Client: The target is a PadR family transcriptional regulator from Actinoplanes, possibly one domain of it.
Its sequence: MPEPTLLILTALSAQPLHGYGIVQSVLLLSGGEVKLRPGLLFGALDRLDQQGLIAVDREDEVGGRVRRYYRLSDRGAAVLAAQPRPRATVAVRPSLAGGAA
The binder is a nanobody, numbered sequentially along the chain.
The starting design: EVQLLESGGGLVQAGDSLRLSCAASGRTFSIGLFGWFRQAPGKEREFVAAINYNGSKTYYADSVKGRFTISRDNAKNTVYLQMNSLKPEDTAIYYCAALRITSGGRYYSESSYNYWGQGTQVTVSS

Backbone model:
């Protein structure tokens, strides 16, 4: 699975997000390395919807402008859970090194 | 990559009803709103009504509230404009339009809409 796609799913795993919220979360999750442009973002969202991995959560309207919020589907959550998660694994400094109590 | 095909226009008398249809095809997931606009002779194109992707939200110009109803059939990917109590002032070419779901577009703004049908003539005689 392409890294931008995986980052989008990860961003949506925490909460539903609108498009700019996804861009910001992907940028943060990638340590500044992945900056999704609008065309790439909406192309990826279209493909993820076709695959059943995301869905529309809701839409709102502010000042005549419509925003769409996306959510992770159950299938999308399962696909994400099957991926390796090196960012979620932090090596804890063993405080038990060499110790026997 | 979205195509819109209007139908249902015609000549009617004041007080009559008419239903317009707009069949949408192509990659419609990217569409946040479908709208109807109209242009009377010698006037600028104006907003009439809009409906969101699943039909849960509708918007109307003040001049048509209570007389026109926008709706959609999600299974057929078709948008309708039911026009009741028609007046000679409703005479216009009616255009179906679609707005991609991007930040910054307003439902009432003609320039926000990305895809347009060819239009269908509605003429209301007195």
């Amino acid at each position: 699975m392409p890294e931008p796609t995986l980052l989008i799913l990860t961003a949506l795993s925490a909460q539903p997000l609108h498009g700019y919220g996804i861009v910001q979360s992907v940028l943060l999750l990638s340590g500044g390395e992945v900056k999704l442009r609008p065309g790439l973002l909406f192309g990826a969202l279209d493909r993820l919807d076709q695959q059943g991995l995301i869905a529309v959560d809701r839409e709102d309207e502010v000042g005549g402008r419509v925003r769409r919020y996306y959510r992770l589907s159950d299938r999308g959550a399962a696909v994400l859970a099957a991926q390796p998660r090196p960012r979620a694994t932090v090596a804890v400094r063993p405080s038990l090194a060499g110790g026997a109590a | 990559e979205v195509q819109l095909l209007e139908s249902g226009g015609g000549l009617v008398q004041a007080g009559d009803s008419l239903r317009l249809s707009c069949a949408a095809s192509g990659r419609t997931f990217s569409i946040g709103l479908f709208g109807w606009f109209r242009q009377a002779p010698g006037k600028e194109r104006e907003f009439v009504a809009a409906i969101n992707y699943n039909g849960s939200k509708t918007y109307y110009a003040d001049s048509v509230k209570g007389r026109f109803t926008i709706s959609r059939d999600n299974a057929k990917n078709t948008v309708y404009l039911q026009m009741n109590s028609l007046k000679p002032e409703d005479t216009a070419i009616y255009y179906c339009a679609a707005l991609r779901i991007t930040s910054g577009g307003r439902y009432y703004s003609e320039s926000s809409y990305n895809y347009w049908g060819q239009g269908t003539q509605v003429t209301v005689s007195s």
How does it sit?

Consultant: It uses all three CDR loops. In CDR1, the binder's R27 forms a salt bridge with the target's D46, while F29 lies among the target's L45, D46, D49, V56 and Y70. The backbones of F29 and I31 hydrogen-bond to the target's R68, and L33 rests on V66. In CDR2, Y53 covers the target's V56 and E59, and Y59 lies against E61. In CDR3, I101 meets the target's V66, R67 and R68, and G104's backbone hydrogen-bonds to R65. R106 hydrogen-bonds to the backbone of G63 but sits close to R65, another positive charge. Y107 pairs backbone to backbone with the target's G64 and also packs against it. Both the structures and the binding effects here are computer predictions, not measurements.

Client: Round 1 is Y107S, in CDR3. What does it do?

Consultant: The modelled interaction gets weaker, so the starting design remains the running best. Y107 has both its backbone pairing and its ring at the target's G64. The model settles on no reliable placement for S107, so its new contacts can't be described. A likely reason is that serine is too small to replace the ring's contact.

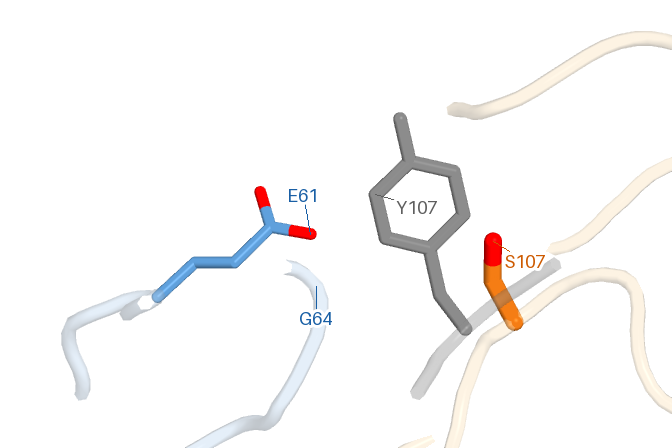
Close-up of Y107S, with the old side chain in gray, the new one in orange and the target's E61 and G64 in blue. These views use one predicted model apiece and draw its polar contacts as dashes; the text counts only contacts that most of the models share.

Client: Round 2 moves to CDR2 with Y53P. How does that fare?

Consultant: It weakens the modelled interaction, and the running best stands. Y53 lies over the target's V56 and E59, one greasy residue and one charged. Proline has no aromatic ring to cover them, which may explain the loss, though the variant's pose is uncertain.

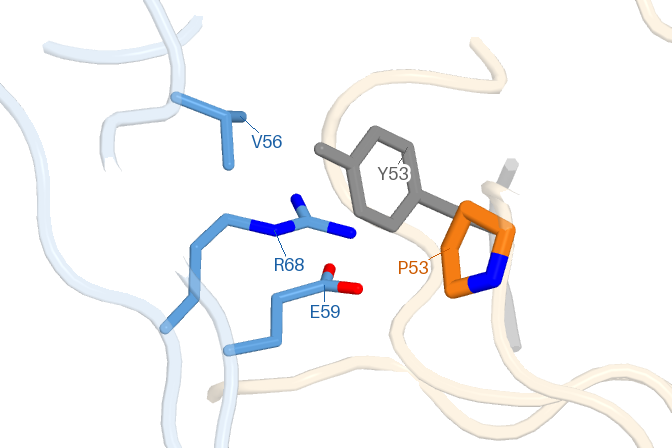
Close-up of Y53P beside the target's V56, E59 and R68.

Client: Round 3 combines G32Y+L33F+Y107S. And the result?

Consultant: Again the modelled interaction gets weaker, and nothing is carried forward. Before the change, G32 only grazes the target's E59 and R68, L33 sits on V66, and Y107 holds G64. No dependable pose emerges for the variant. Y107S also does poorly alone, so it may contribute here, but the effects of the two CDR1 substitutions can't be separated.

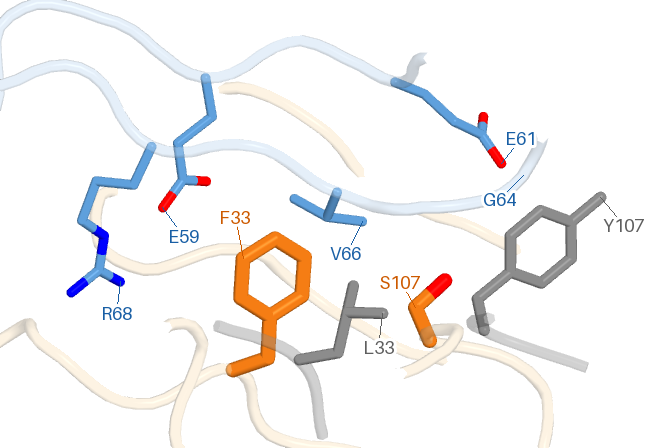
Close-up of Y107S and L33F, with the target's E59, E61, G64, V66 and R68.

Client: Round 4 is Y59K+T102L, one substitution in CDR2 and one in CDR3. What happens?

Consultant: The modelled interaction weakens, leaving the running best unchanged. Y59 packs on the target's E61, and T102 lightly touches F42. On paper, a lysine could attract E61 and a leucine could suit F42, but the prediction shows no benefit from the pair. With no trustworthy pose, the contacts don't say why.

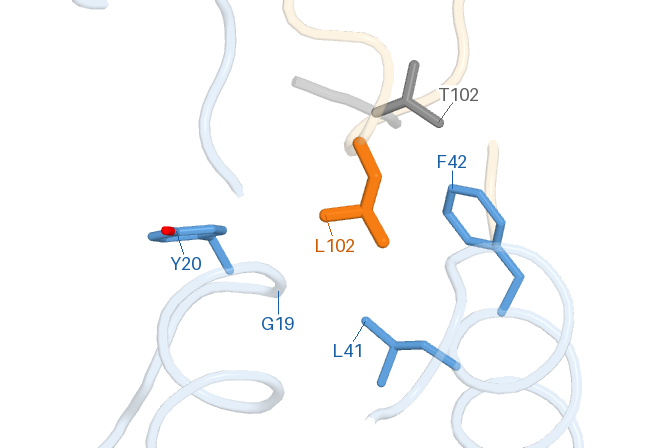
Close-up of T102L near the target's G19, Y20, L41 and F42.

Client: Round 5 tries Y53V+S103R. Where does that land?

Consultant: Weaker in the modelled interaction, so it is set aside. Y53 gives up its place over the target's V56 and E59, while S103 has no steady target contact to lose. Valine is greasy but much smaller than tyrosine, which may matter. The arginine's share is unknown, as the new pose is unclear.

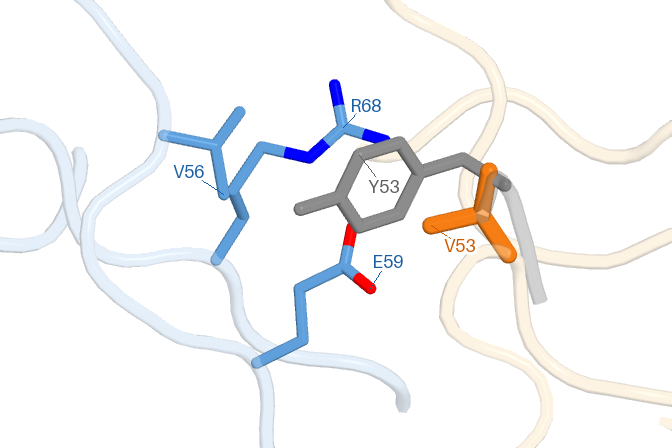
Close-up of Y53V beside the target's V56, E59 and R68.

Client: Round 6 is L33I+Y53I+R106K, touching all three loops. What does the model say?

Consultant: This time the modelled interaction gets stronger, and all three substitutions enter the running best. I33 keeps the contact with the target's V66. I53 loses V56 and only brushes E59 and R68. K106 stays against G64 and R65 but gives up the hydrogen bond to G63. Meanwhile the binder's unchanged R27 gains a salt bridge with the target's D49, a hydrogen bond to the backbone of D46 and contact with Q50. Those gains may explain the improvement, but which substitution brings them is unresolved.

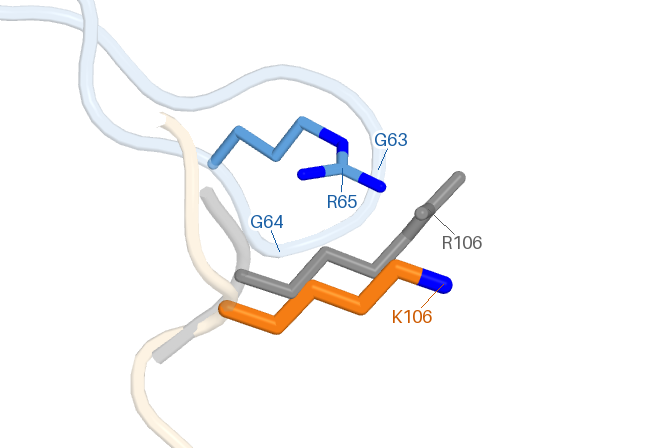
Close-up of R106K beside the target's G63, G64 and R65.

Client: Round 7 puts I53Y+K106Y on that design. How does it compare?

Consultant: The modelled interaction gets weaker, and the running best keeps I53 and K106. Yet the contacts look fuller: Y53 again covers the target's V56 and E59, and Y106 packs on G63, G64 and R65. They don't explain the drop, and the pair doesn't show which residue is responsible.

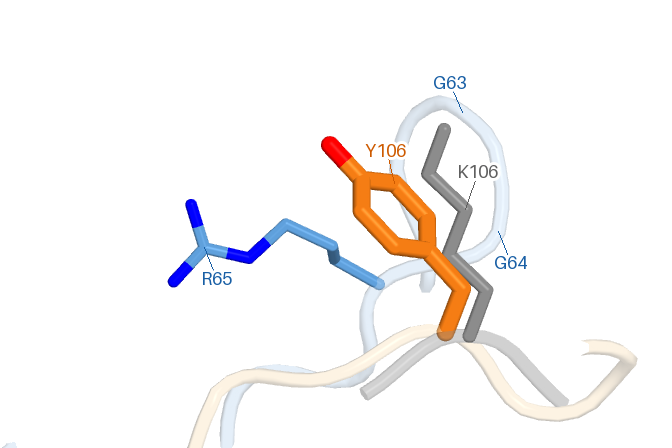
Close-up of K106Y beside the target's G63, G64 and R65.

Client: Round 8 keeps K106Y but pairs it with S30N in CDR1. Any difference?

Consultant: The modelled interaction is about unchanged, so neither substitution is adopted. S30 packs on the target's F42, whereas N30's side chain hydrogen-bonds to F42's backbone. Y106 packs on G63, G64 and R65 and hydrogen-bonds to R65. Elsewhere, the binder's F29 trades F42 for V56, and Y107 loses E61. These gains and losses may roughly cancel.

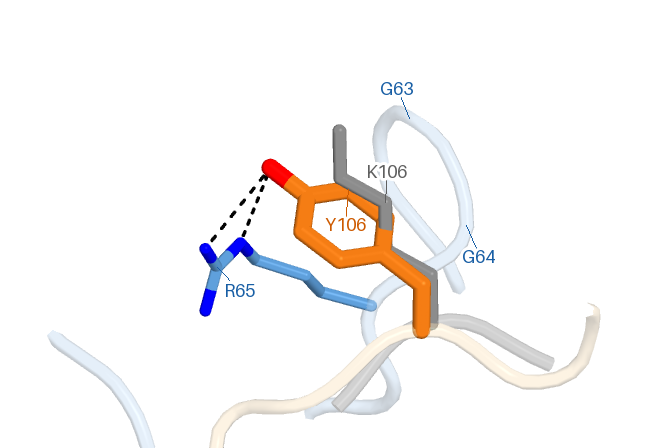
Close-up of K106Y beside the target's G63, G64 and R65.

Client: Round 9 is S30N+S56D, in CDR1 and CDR2. What is the effect?

Consultant: The modelled interaction gets stronger, and both substitutions join the running best. N30 again hydrogen-bonds to the backbone of the target's F42, and F29 again trades F42 for V56. N54's backbone gains a hydrogen bond to E59. D56, previously a serine without steady contact, now sits near E59, where like charges should repel. The new hydrogen bonds plausibly outweigh that, but the two substitutions aren't tested separately.

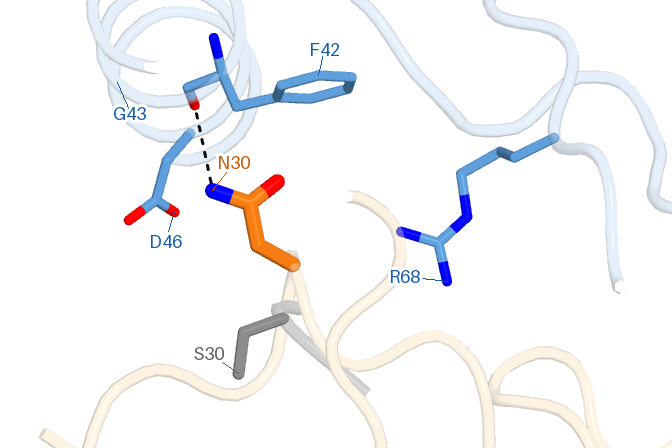
Close-up of S30N near the target's F42, G43, D46 and R68.

Client: Round 10 tests K106Y alone. What comes of it?

Consultant: A weaker modelled interaction, so K106 stays. The tyrosine adds contact with the target's G63 while keeping G64 and R65. However, the binder's N52 loses its packing on E59, and Y107 loses E61. Those losses may outweigh the local gain.

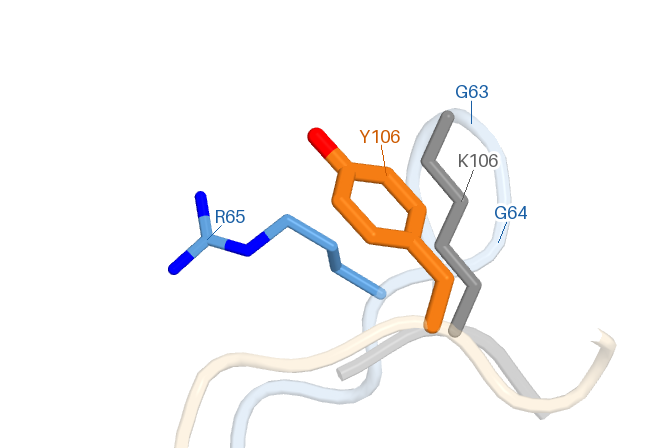
Close-up of K106Y beside the target's G63, G64 and R65.

Client: Round 11 returns to position 107 with Y107E. How does glutamate do?

Consultant: It makes the modelled interaction much weaker, and Y107 remains. In the running best, Y107 packs on the target's E61 and G64 and pairs with G64 through its backbone. Glutamate removes the ring and brings a negative charge towards the acidic E61, a likely penalty, although the variant's own pose is uncertain.

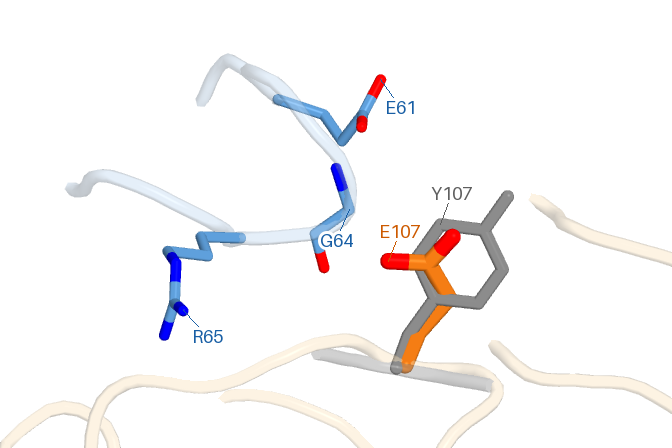
Close-up of Y107E, laid onto the earlier design's pose, with the target's E61, G64 and R65.

Client: Round 12 is I53Y by itself. Which way does it go?

Consultant: The modelled interaction gets stronger, and Y53 returns to the running best. I53 merely brushes the target's E59 and R68; Y53 packs on V56 and R68, and its backbone hydrogen-bonds to E59. The larger aromatic side chain probably covers this patch better.

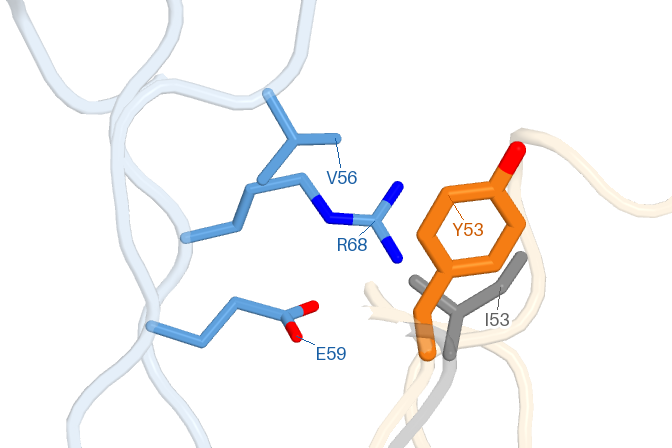
Close-up of I53Y beside the target's V56, E59 and R68.

Client: Round 13 combines F29M+G105Q. What follows?

Consultant: The modelled interaction becomes much weaker, so both are dropped. F29 packs among the target's L45, D46, D49, I54, V56 and Y70, while G105 only skims G64 and R65. Methionine is greasy but lacks the ring, a possible cause. The glutamine may also contribute, and no clear pose separates them.

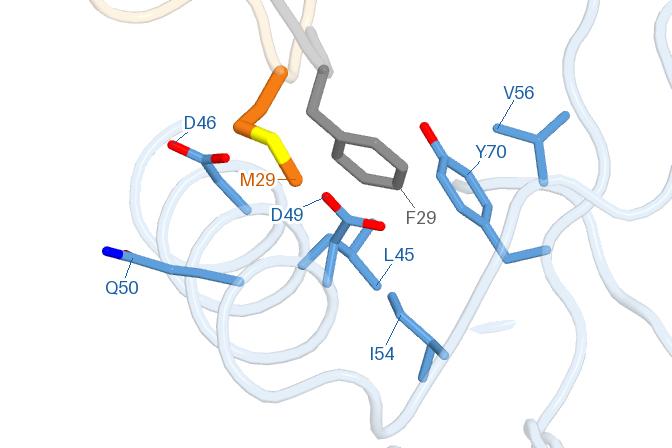
Close-up of F29M, laid onto the earlier design's pose, with the target's L45, D46, D49, Q50, I54, V56 and Y70.

Client: Round 14 is F29H alone. How does histidine compare?

Consultant: Much weaker again in the modelled interaction, and F29 stays. H29 hydrogen-bonds to the target's D46 and keeps the backbone bond to R68, but of F29's packing partners only D46 remains. R27 also loses its salt bridge with D49 and its contacts with D46's backbone and Q50. Histidine is probably too polar for this largely greasy pocket.

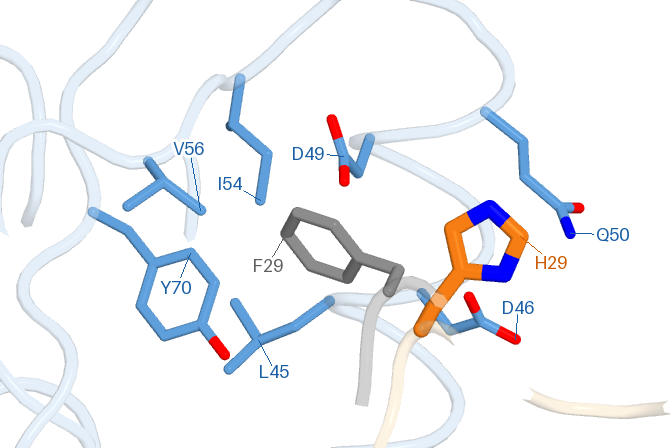
Close-up of F29H with the target's L45, D46, D49, Q50, I54, V56 and Y70.

Client: Round 15 is N52Y+G105L, in CDR2 and CDR3. What changes?

Consultant: The modelled interaction gets much weaker, and the running best holds. N52's hydrogen bond to the target's E59 disappears as Y52 packs on V66 instead, while L105 gains R65 and V66. Around them, Y53 loses V56, N54 loses its backbone bond to E59, and Y59 loses E61. The added greasy contact seemingly doesn't repay those losses, but the two substitutions can't be judged apart.

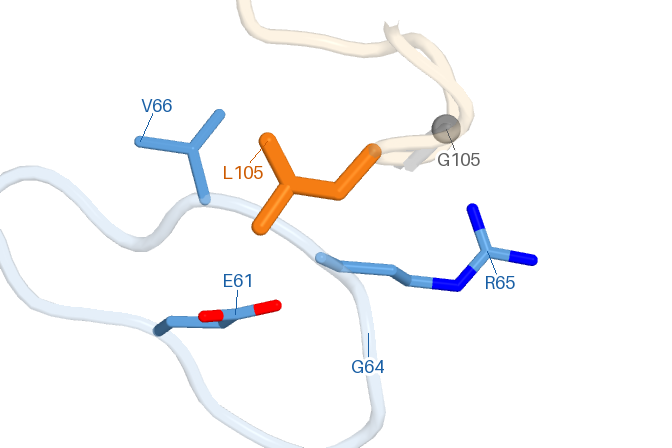
Close-up of G105L near the target's E61, G64, R65 and V66.

Client: Round 16 is K106L. And here?

Consultant: The modelled interaction stays about the same, so K106 is kept. Leucine holds the packing on the target's G64 and R65 and removes the like charge near R65. That relief brings no clear gain.

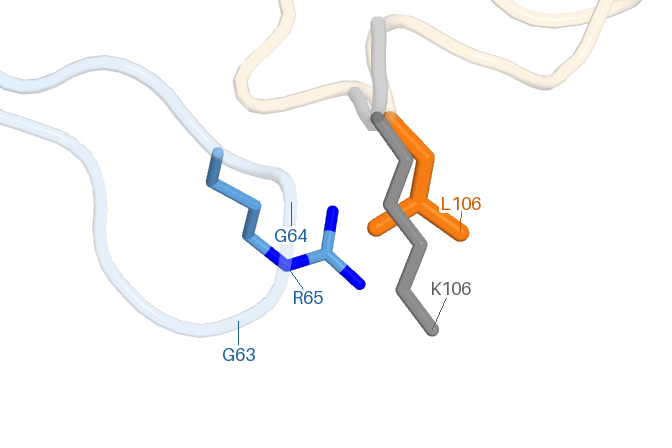
Close-up of K106L beside the target's G63, G64 and R65.

Client: Which design is best overall, then?

Consultant: The one standing after round 12. It differs from the start by S30N+L33I+S56D+R106K, with Y53 restored, and its modelled interaction is much stronger than the starting design's.
The final design: EVQLLESGGGLVQAGDSLRLSCAASGRTFNIGIFGWFRQAPGKEREFVAAINYNGDKTYYADSVKGRFTISRDNAKNTVYLQMNSLKPEDTAIYYCAALRITSGGKYYSESSYNYWGQGTQVTVSS

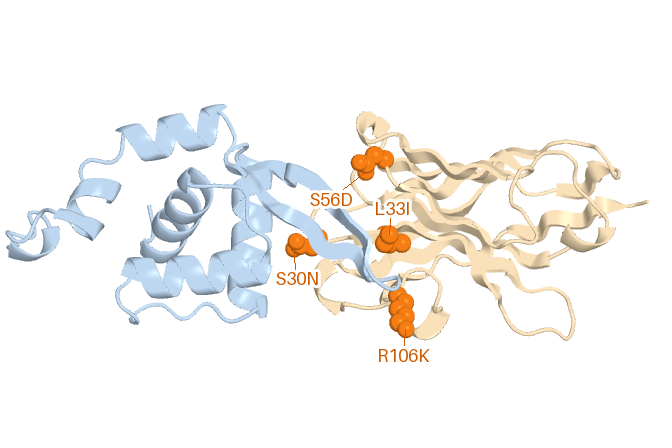
The whole final complex, with the target in pale blue, the binder in pale orange and the side chains that differ from the start as orange spheres.

Client: What does this target want from a binder?

Consultant: The predictions favor a phenylalanine at 29, in the pocket lined by the target's L45, I54, V56 and Y70; histidine fails there alone, and methionine fails alongside G105Q. Next to it, a positive R27 suits the acidic D46 and D49. Position 53 favors tyrosine over V56 and R68: isoleucine is weaker in the direct comparison, and proline and valine also do poorly, valine in a pair. Position 107 favors tyrosine at E61 and G64, with serine too small and glutamate adding unwelcome negative charge.

Some lessons are less certain. N30 and D56 help as a pair, with N30's hydrogen bond to F42 the clearer asset. I33 keeps the greasy contact with V66, but its own effect is untested. Position 106 tolerates lysine or leucine, while tyrosine brings no gain in any round. N52 and G105 look best left alone, though they are changed only in combinations. Above all, the predictions warn against gaining a contact in one place by disturbing those around E59 and E61.